The target is a pectinesterase from rosids, possibly a single domain of the enzyme; pectinesterases remove methyl ester groups from the pectin of plant cell walls. Nothing here is measured in a lab: the structures are modelled, and each effect is called from a structure prediction model's own score of the interface.

Target sequence: MLVGDGIGKTIITGSKSVGGGTTTFRSATVAAVGDGFIAQDITFRNTAGAKNHQAVALRSGSDLSVFYRCSFEGYQDTLYVHSDRQFYRECNIYGTVDFIFGNAAAVFQNCNIFARNPPNKVNTITAQGRTDANQNTGISIHNSRGFGRLGFETGPELG

Starting design, a 90-residue minibinder: DFFKYFDKSRSLSFNLMKEYSKKFTKDDEITDKFYDILFSIFLSNNKAAVIINKMRKSGDYSDKELLDKNIKIFNDSFKSFISAYKEYTQ

Backbone model:
Amino acid sequence: MLVGDGIGKTIITGSKSVGGGTTTFRSATVAAVGDGFIAQDITFRNTAGAKNHQAVALRSGSDLSVFYRCSFEGYQDTLYVHSDRQFYRECNIYGTVDFIFGNAAAVFQNCNIFARNPPNKVNTITAQGRTDANQNTGISIHNSRGFGRLGFETGPELG
Amino acid sequence: DFFKYFDKSRSLSFNLMKEYSKKFTKDDEITDKFYDILFSIFLSNNKAAVIINKMRKSGDYSDKELLDKNIKIFNDSFKSFISAYKEYTQ
């Protein structure tokens, strides 16, 4: 269980990237493993920069994990929802390309999603790989706001 | 036993939150009330499970008061869920 003093007050930082010679999987600043991982009031950051390609701030393969009042800050591949069931509430997610991705059954509620300037002028918020037709996976977004090149939105949902 | 019930409630609360996210993608006061209660059940359950596992593996009981607090939150949130469900269905 990781509990910080608030977004921007407790920050865990890394700078590993595919461009820097590692894999997407191994680039994670923090890897949440074991069932029921809890993070609250903390920032996860990867500072590798947009031109360094895949650079993960947090990877979670923790079944029934919860992230509450957290920030996930990076560029490409910021938040790796790798596997199993995950819940994100009142979180901020920053990225450029595929910055919420993976095969988890992940729910994002009351989150703020910030699109940063990408190197190739193309943003993608979500990318989901299903390699097994029987997987019960999916990224569900509820009552969340998007920001970035689309301007500020004050509405409760991202379509 | 208590631990089997506790694990089942954690999975159930997650599945209910996920199901509501799929069906109710717009802001809705009723949906938000159920989300808050279900999230309280889910979070308190996860915290209690982590503390119990730490106590069992290491013999460190320093978090006993935090455990008791989260068990109380879980029980109170479960009661709130039942009350909200009865109110919704009347």
């Amino acid at each position: 269980m990781l509990v910080g003093d608030g977004i921007g007050k407790t920050i865990i930082t890394g700078s590993k990237s595919v461009g820097g010679g590692t894999t997407t999987f191994r680039s994670a600043t923090v890897a949440a493993v074991g069932d029921g991982f809890i993070a609250q009031d903390i920032t996860f950051r990867n500072t590798a920069g947009a031109k360094n390609h895949q650079a993960v701030a947090l990877r979670s393969g923790s079944d029934l994990s919860v992230f509450y009042r957290c920030s996930f800050e990076g560029y490409q591949d910021t938040l790796y929802v790798h596997s199993d069931r995950q819940f994100y509430r009142e979180c901020n997610i920053y990225g450029t390309v595929d910055f919420i991705f993976g095969n988890a059954a992940a729910v994002f509620q009351n989150c703020n999603i910030f699109a940063r300037n990408p190197p190739n002028k193309v943003n993608t918020i979500t990318a989901q790989g299903r390699t097994d037709a029987n997987q019960n996976t999916g990224i569900s977004i509820h009552n969340s706001r998007g920001f970035g090149r689309l301007g500020f939105e004050t509405g409760p949902e991202l379509g | 036993d208590f631990f089997k019930y506790f694990d089942k409630s954690r999975s159930l609360s997650f599945n209910l939150m996920k199901e509501y996210s799929k069906k109710f993608t717009k802001d809705d006061e009723i949906t938000d009330k159920f989300y808050d209660i279900l999230f309280s059940i889910f979070l308190s359950n996860n915290k209690a499970a982590v503390i119990i596992n730490k106590m069992r593996k290491s013999g460190d009981y320093s978090d006993k008061e935090l455990l008791d607090k989260n068990i109380k939150i879980f029980n109170d949130s479960f009661k709130s869920f039942i009350s909200a469900y009865k109110e919704y269905t009347q």

The binder sets two helices against a face of the target built mostly from strands. The middle of that face is greasy, with V66, Y68 and F87 of the target side by side. Around it lie the positively charged R85 and R89, and polar residues such as Q40, Q109 and H142.

From the binder's helix 1, F14 reaches L64, R85, Q86, F87 and V107 of the target, while M17 adds to the cover on F87. From helix 2, F39, F42 and L43 fill the greasy middle, D36 forms a salt bridge with the target's R89, and K47 hydrogen-bonds to its Q40. N46, K47 and V50 of the binder also lie along the target's I38. This design is the first template.

## Variant 1: S11D

Problem: S11 sits in helix 1 of the binder and only grazes L64 and R85 of the target. The mutation S11D puts a negative charge there. Is the variant a better or a poorer predicted binder than the template?

Solution: It is a poorer predicted binder, so the template keeps S11. Yet D11 is modelled in a salt bridge with the target's R85, a sensible pairing of opposite charges. The contacts don't explain the result.

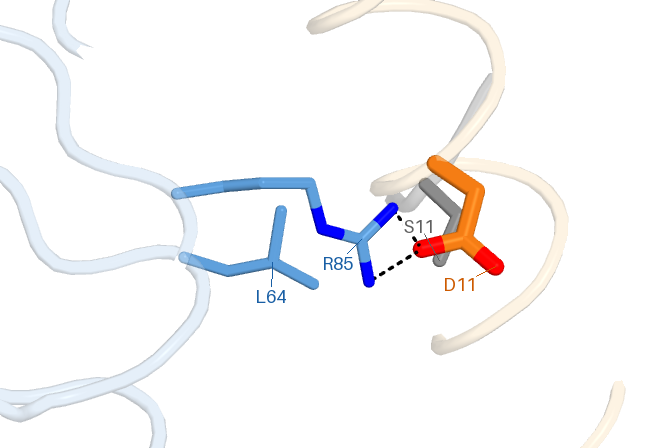
Close-up of S11D, with the old side chain in gray, the new one in orange and the target's L64 and R85 in blue. These views use one predicted model apiece and draw its polar contacts as dashes; the description keeps to bonds found in a majority of the models.

## Variant 2: F14G, F24E, D32L

Problem: Three binder positions change together. F14 covers L64, R85, Q86, F87 and V107 of the target. F24, in the loop between the helices, hydrogen-bonds to the target's H142 through its backbone, and D32 in helix 2 lies close to that same histidine. What do F14G, F24E and D32L do as a set?

Solution: The variant is predicted to bind far worse, and the template is unchanged. The model gives no trustworthy placement, so new contacts can't be read. Glycine has no side chain to replace the phenylalanine's broad cover, which may contribute, but the three mutations aren't separated.

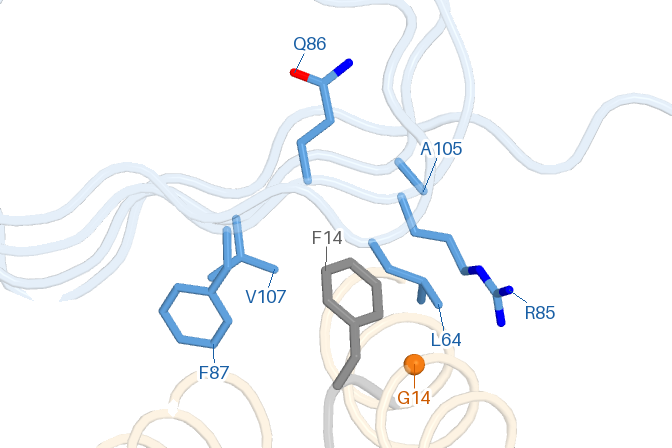
Close-up of F14G beside the target's L64, R85, Q86, F87, A105 and V107.

## Variant 3: D36V, L43Y, K47R

Problem: All three positions are in helix 2 of the binder. D36 holds the salt bridge with the target's R89, L43 sits against V66 and Y68, and K47 touches M1 and I38 while hydrogen-bonding to Q40. How does the variant with D36V, L43Y and K47R compare?

Solution: It is a far poorer predicted binder, and the template stands. Its pose is too uncertain to show what the new residues touch. Valine carries no charge to pair with the target's R89, a plausible part of the loss, though the shares of the other two mutations are unknown.

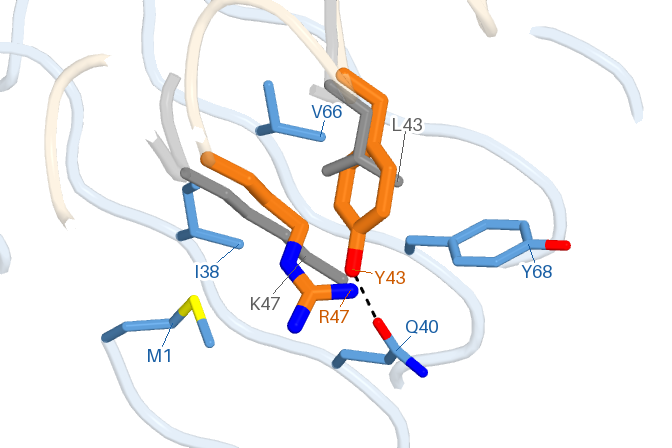
Close-up of L43Y and K47R with the target's M1, I38, Q40, V66 and Y68.

## Variant 4: S21T, F39W, L43V

Problem: S21 of helix 1 touches the target's H142. In helix 2, F39 spans V66, Y68, F87 and R89 of the target, and L43 shares V66 and Y68 with it. S21T and F39W enlarge their side chains, while L43V trims one. Does the new fit suit the target?

Solution: The prediction says no: this variant binds far worse in the model, and the template is kept. No dependable pose comes with it. Resizing two neighbors over the greasy middle may upset a close fit, but that is an inference about the set, not about any one mutation.

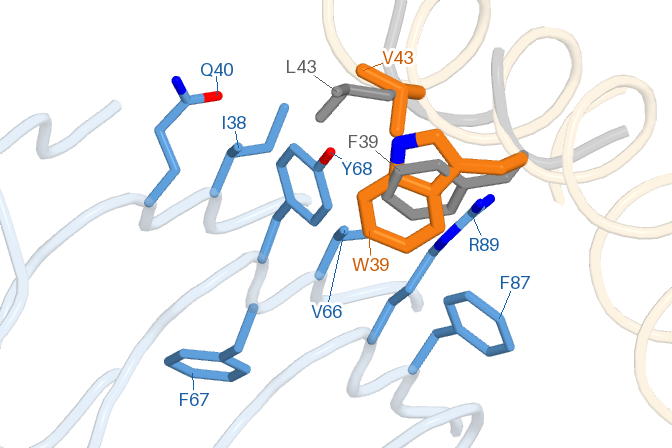
Close-up of F39W and L43V near the target's I38, Q40, V66, F67, Y68, F87 and R89.

## Variant 5: S21F, N46A, N53E

Problem: The binder's S21 touches H142 of the target. N46 lies against I38 and V66, and its side chain hydrogen-bonds to the backbone of L64. N53, farther along helix 2, has no steady contact. What is the effect of S21F, N46A and N53E together?

Solution: The variant is predicted to bind far worse, leaving the template as it was. Where its side chains end up is unclear. Alanine's side chain can't form the hydrogen bond that N46 makes, which may matter, but the result belongs to all three mutations.

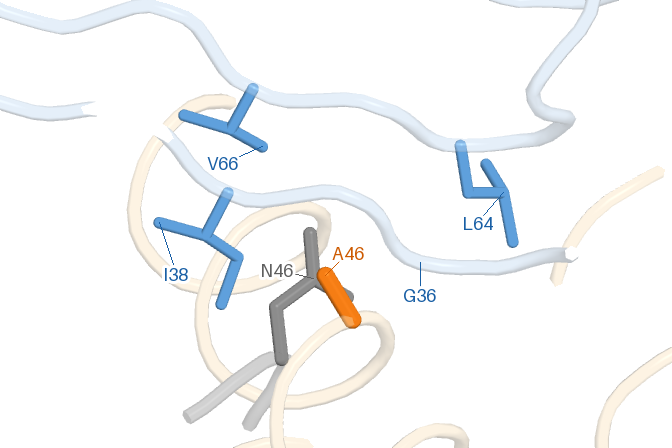
Close-up of N46A with the target's G36, I38, L64 and V66.

## Variant 6: S11W, D32T, D36W

Problem: Here S11, which grazes L64 and R85 of the target, becomes tryptophan. D32, near H142, becomes threonine, and D36, the salt-bridge partner of R89, also becomes tryptophan. Is this binder favored over the template?

Solution: It is not; it is a far poorer predicted binder, and the template carries on. The modelled pose can't be relied on for contacts. Tryptophan is uncharged and can't keep the salt bridge to the target's R89, a likely cost, though two other mutations come with it.

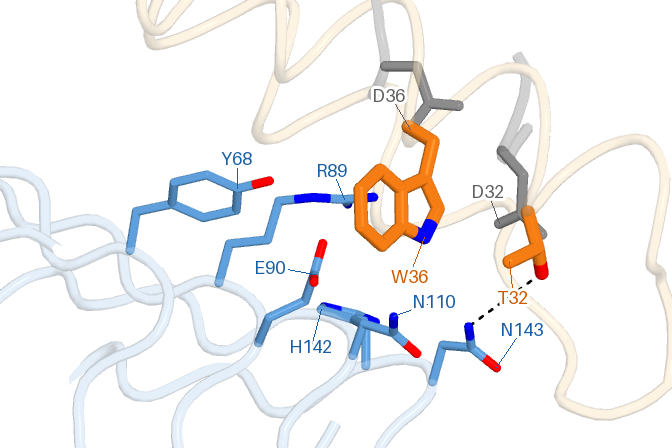
Close-up of D36W and D32T with the target's Y68, R89, E90, N110, H142 and N143.

## Variant 7: K18M

Problem: K18 in helix 1 of the binder lies against the target's V107. K18M swaps a long charged side chain for a long uncharged one. Which does this spot prefer?

Solution: The variant is a better predicted binder, and it becomes the template, so M18 is carried forward. M18 still touches V107 and now reaches A105 of the target as well. Both are small and nonpolar, so an uncharged side chain probably suits them better than lysine. With only one mutation, the gain can be assigned to it.

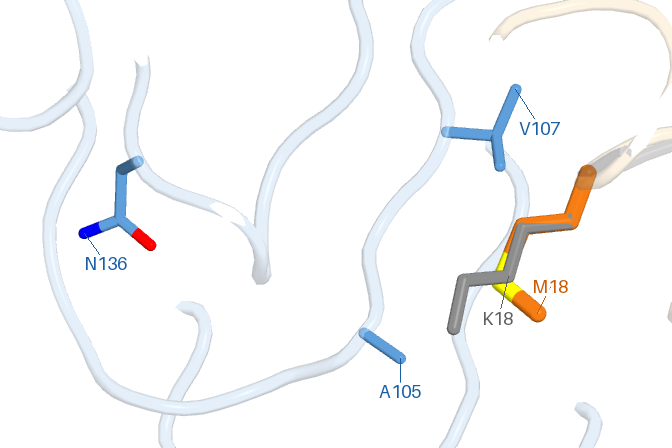
Close-up of K18M beside the target's A105, V107 and N136.

## Variant 8: S11D, K26L, V50L

Problem: In the new template, S11 hydrogen-bonds to the target's R85 and V50 sits against M1. K26, in the loop, has no steady contact. How does the variant with S11D, K26L and V50L fare?

Solution: It is predicted to bind far worse, and the template with M18 remains. D11 forms a salt bridge with R85, L26 still touches nothing steadily, and L50 rests on I38 instead of M1. Elsewhere F42 loses F87, and L43 loses both V66 and Y68. That thinner nonpolar cover fits the result, but it can't be pinned on one mutation.

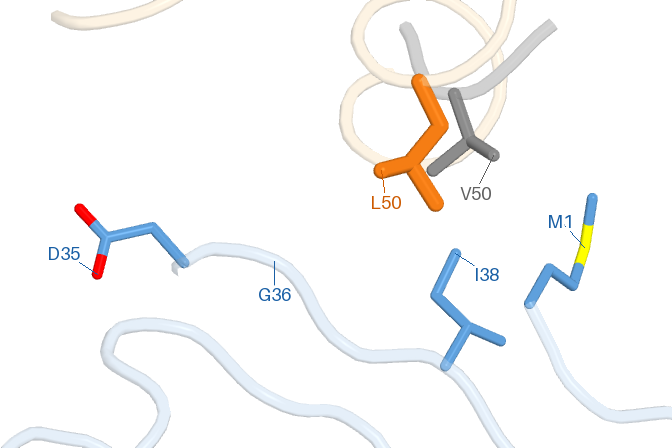
Close-up of V50L with the target's M1, D35, G36 and I38.

## Variant 9: S11N, F14H, D28N

Problem: S11 hydrogen-bonds to R85 of the target, F14 covers L64, R85, Q86 and F87, and the loop residue D28 has no steady contact. Does the target accept S11N, F14H and D28N?

Solution: In the model this is a far poorer binder, so the template is unchanged. N11 keeps the hydrogen bond to R85 and N28 remains without steady contact. H14 keeps L64, R85 and Q86 but loses F87, and L43 loses V66. Histidine is smaller and more polar than phenylalanine, which may suit this greasy contact less well.

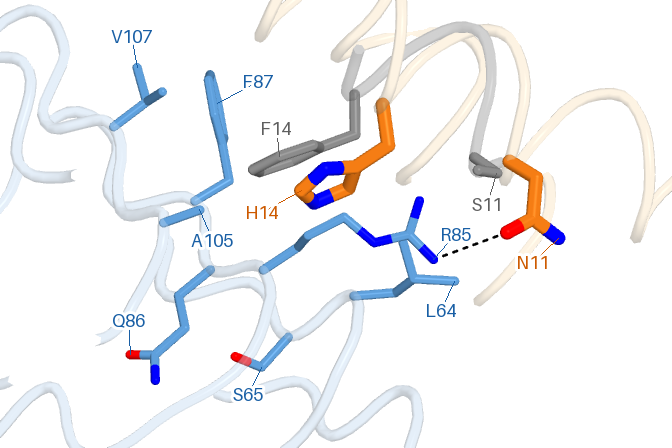
Close-up of F14H and S11N with the target's L64, S65, R85, Q86, F87, A105 and V107.

## Variant 10: S11W, M17Y, F39S

Problem: S11 hydrogen-bonds to the target's R85, M17 lies on F87, and F39 covers V66, Y68, F87 and R89. What follows from S11W, M17Y and F39S?

Solution: The variant is predicted to bind far worse, and the template holds. Its placement is too doubtful for a reading of contacts. Serine is small and polar, so it can't replace the cover F39 gives the target's greasy middle; that probably hurts, though the larger residues at 11 and 17 may also play a part.

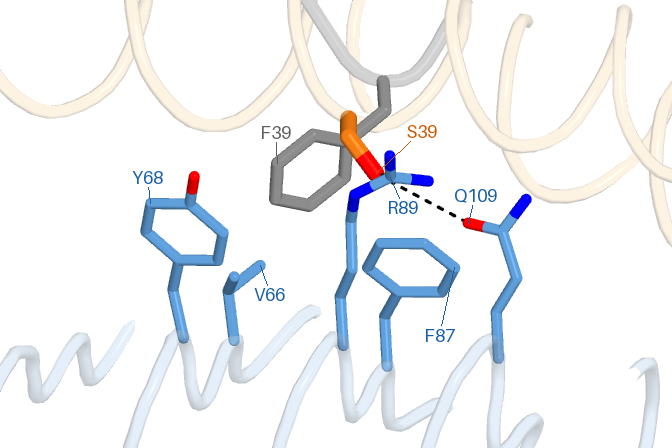
Close-up of F39S near the target's V66, Y68, F87, R89 and Q109.

## Variant 11: K26M, Y35V, D36N

Problem: K26 has no steady contact. Y35, early in helix 2, touches F87, Q109 and H142 of the target, and D36 forms the salt bridge with R89. Is the binder with K26M, Y35V and D36N better or poorer?

Solution: It is a poorer predicted binder, and the template stays. M26 makes no steady contact, V35 loses H142, and N36 still hydrogen-bonds to R89 but without a charge to pair, a likely weakness. The whole pose also shifts: F14 gains V66, M18 gains F87 and S21 gains V107, while S11 loses R85 and F42 loses L64 and F87. The separate effects stay tangled.

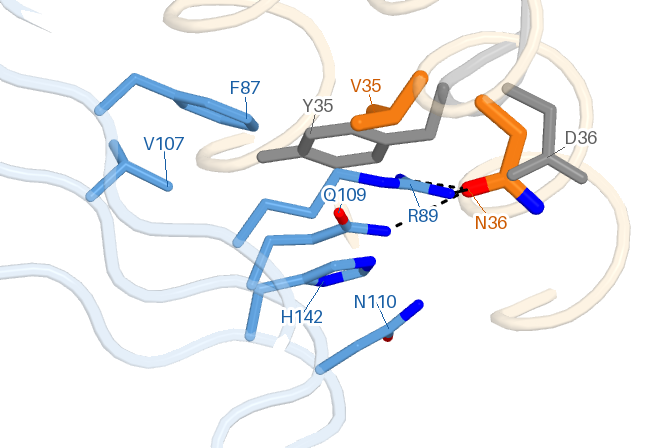
Close-up of Y35V and D36N with the target's F87, R89, V107, Q109, N110 and H142.

## Variant 12: F14K, N46Y, V50I

Problem: F14 covers L64, R85, Q86 and F87 of the target, N46 rests on I38, and V50 on M1. How do F14K, N46Y and V50I change the prediction?

Solution: The variant is predicted to bind worse than the template, which is retained. K14 keeps only L64, touching it and hydrogen-bonding to its backbone. Y46 reaches M1 as well as I38, and I50 merely grazes M1. As the pose shifts, M18 trades V107 for L64, R85 and Q86, S11 loses R85, and F39 loses V66. A charged lysine is probably a poor stand-in for an aromatic ring beside F87, but the shift blurs the cause.

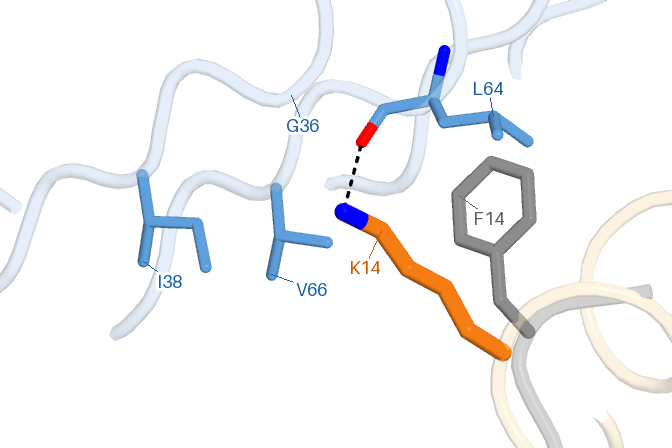
Close-up of F14K, the old binder laid onto the new pose, with the target's G36, I38, L64 and V66.

## Variant 13: N46R

Problem: N46 of helix 2 lies against the target's I38. N46R, made alone, brings in a longer, positively charged side chain. Does the extra reach help?

Solution: The variant is a far poorer predicted binder, and N46 stays in the template. R46 does find partners, hydrogen-bonding to the backbone of D35 and G36 and touching G36 and I38, and S21 gains V107. But S11 loses R85, F42 loses F87 and L43 loses V66. The larger side chain may disturb its neighbors' fit.

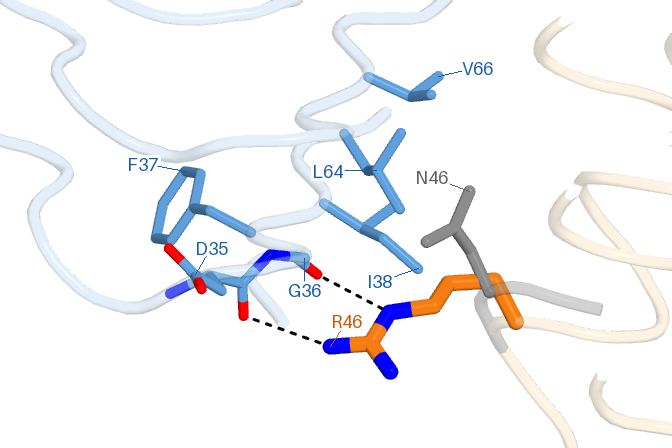
Close-up of N46R with the target's D35, G36, F37, I38, L64 and V66.

## Variant 14: N46Q

Problem: The same N46, still touching I38 of the target, now becomes glutamine. N46Q keeps the chemical group and lengthens the side chain slightly. What does the model make of it?

Solution: It is a poorer predicted binder, though the drop is smaller than with arginine, and the template remains. Q46 hydrogen-bonds to the backbone of G36 and L64 and touches G36 and I38, while F42 loses F87. Again a longer side chain gains local contacts at a neighbor's expense, which may be why it falls behind.

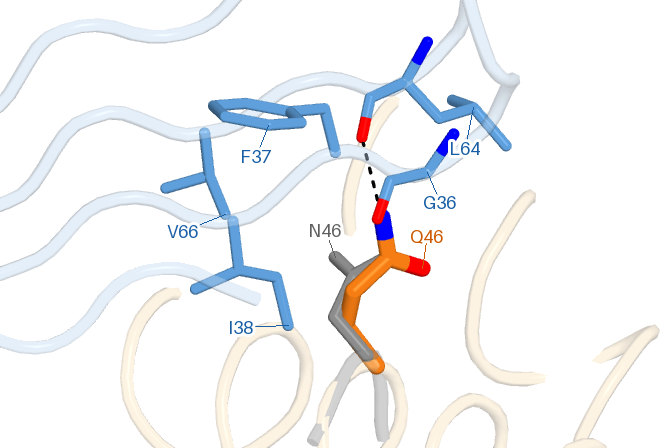
Close-up of N46Q with the target's G36, F37, I38, L64 and V66.

## Variant 15: S11D, Y35K, K54D

Problem: S11 hydrogen-bonds to the target's R85, Y35 touches F87, Q109 and H142, and K54 in helix 2 has no steady contact. Where does the set S11D, Y35K and K54D leave the binder?

Solution: The variant is a far better predicted binder and becomes the template, with D11, K35 and D54 all carried forward. D11 forms a salt bridge with R85, K35 keeps only Q109, and D54 touches nothing steadily. F14 gains S65 and V66, and M18 gains R85, while F42 loses L64, L43 loses V66 and N46 loses I38. The contacts alone don't account for so large a gain, and S11D alone was unfavorable in the starting design, so the benefit belongs to the set.

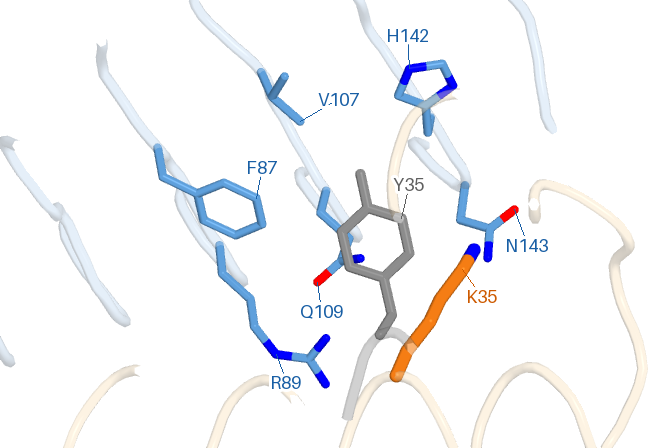
Close-up of Y35K with the target's F87, R89, V107, Q109, H142 and N143.

## Variant 16: F14W, T25I, K47R

Problem: F14 now covers L64, S65, V66, R85, Q86 and F87 of the target. The loop residue T25 touches H142, and K47 touches M1 and hydrogen-bonds to Q40. Do F14W, T25I and K47R improve on this?

Solution: They do not; the variant is predicted to bind far worse, and the template is kept. W14 loses S65 and V66, I25 loses H142, and R47 keeps the bond to Q40 but swaps M1 for I38. F42 regains L64 and N46 regains I38, yet N15 loses its hydrogen bond to R85, and M18 loses R85 and A105. Tryptophan's greater bulk may fit less well where phenylalanine sat, though the mutations aren't separated.

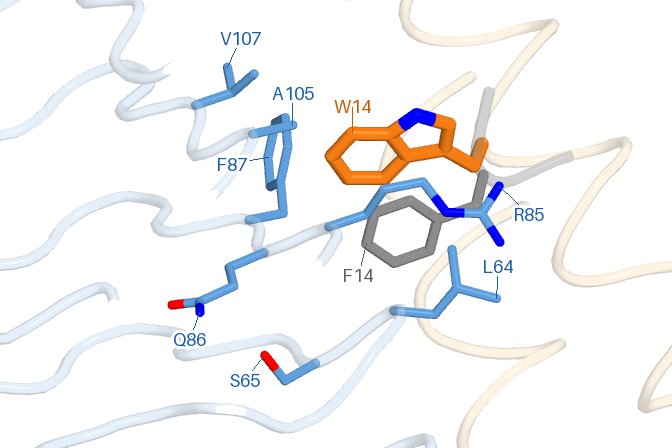
Close-up of F14W with the target's L64, S65, R85, Q86, F87, A105 and V107.

## The design that stands

The best design overall is the template from variant 15. It carries S11D, K18M, Y35K and K54D, and it is a far better predicted binder than the starting design.

Final design: DFFKYFDKSRDLSFNLMMEYSKKFTKDDEITDKFKDILFSIFLSNNKAAVIINDMRKSGDYSDKELLDKNIKIFNDSFKSFISAYKEYTQ

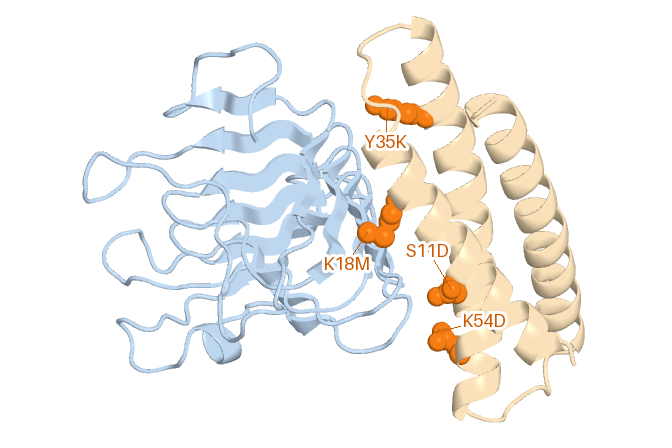
The whole final complex, with the target in pale blue, the binder in pale orange and the side chains that differ from the start as orange spheres.

## What this target wants from a binder

The predictions favor a nonpolar core with well-placed charges around it. At position 14, phenylalanine covers the target from L64 to F87; glycine, histidine, lysine and tryptophan all appear in poorer variants, though always with other mutations. F39 and L43 cover V66, Y68 and F87 in the starting design, and the replacements tried there also fared badly in sets. Keeping these greasy side chains is the favored choice.

Position 18 gives the clearest lesson: facing A105 and V107 of the target, uncharged methionine is favored over lysine. At 46, asparagine is favored over the longer arginine and glutamine, each tested alone.

Charge matters at the rim. D36 pairs with the target's R89, and every variant that removed its charge is predicted to be poorer, again in company. D11 can pair with R85, but its value depends on its surroundings: unfavorable alone in the starting design, it belongs to the strongest set. K35 and D54 come from that same set, so their separate worth is unknown. K47 bonds to Q40, and arginine there appears only in poorer sets.

What to avoid, on these predictions, is giving up greasy cover over the middle, removing the charge that faces R89, or lengthening the side chain at 46. Nor should new contacts be taken as proof of progress: S11D alone and N46R both gained partners and still came out as poorer predicted binders.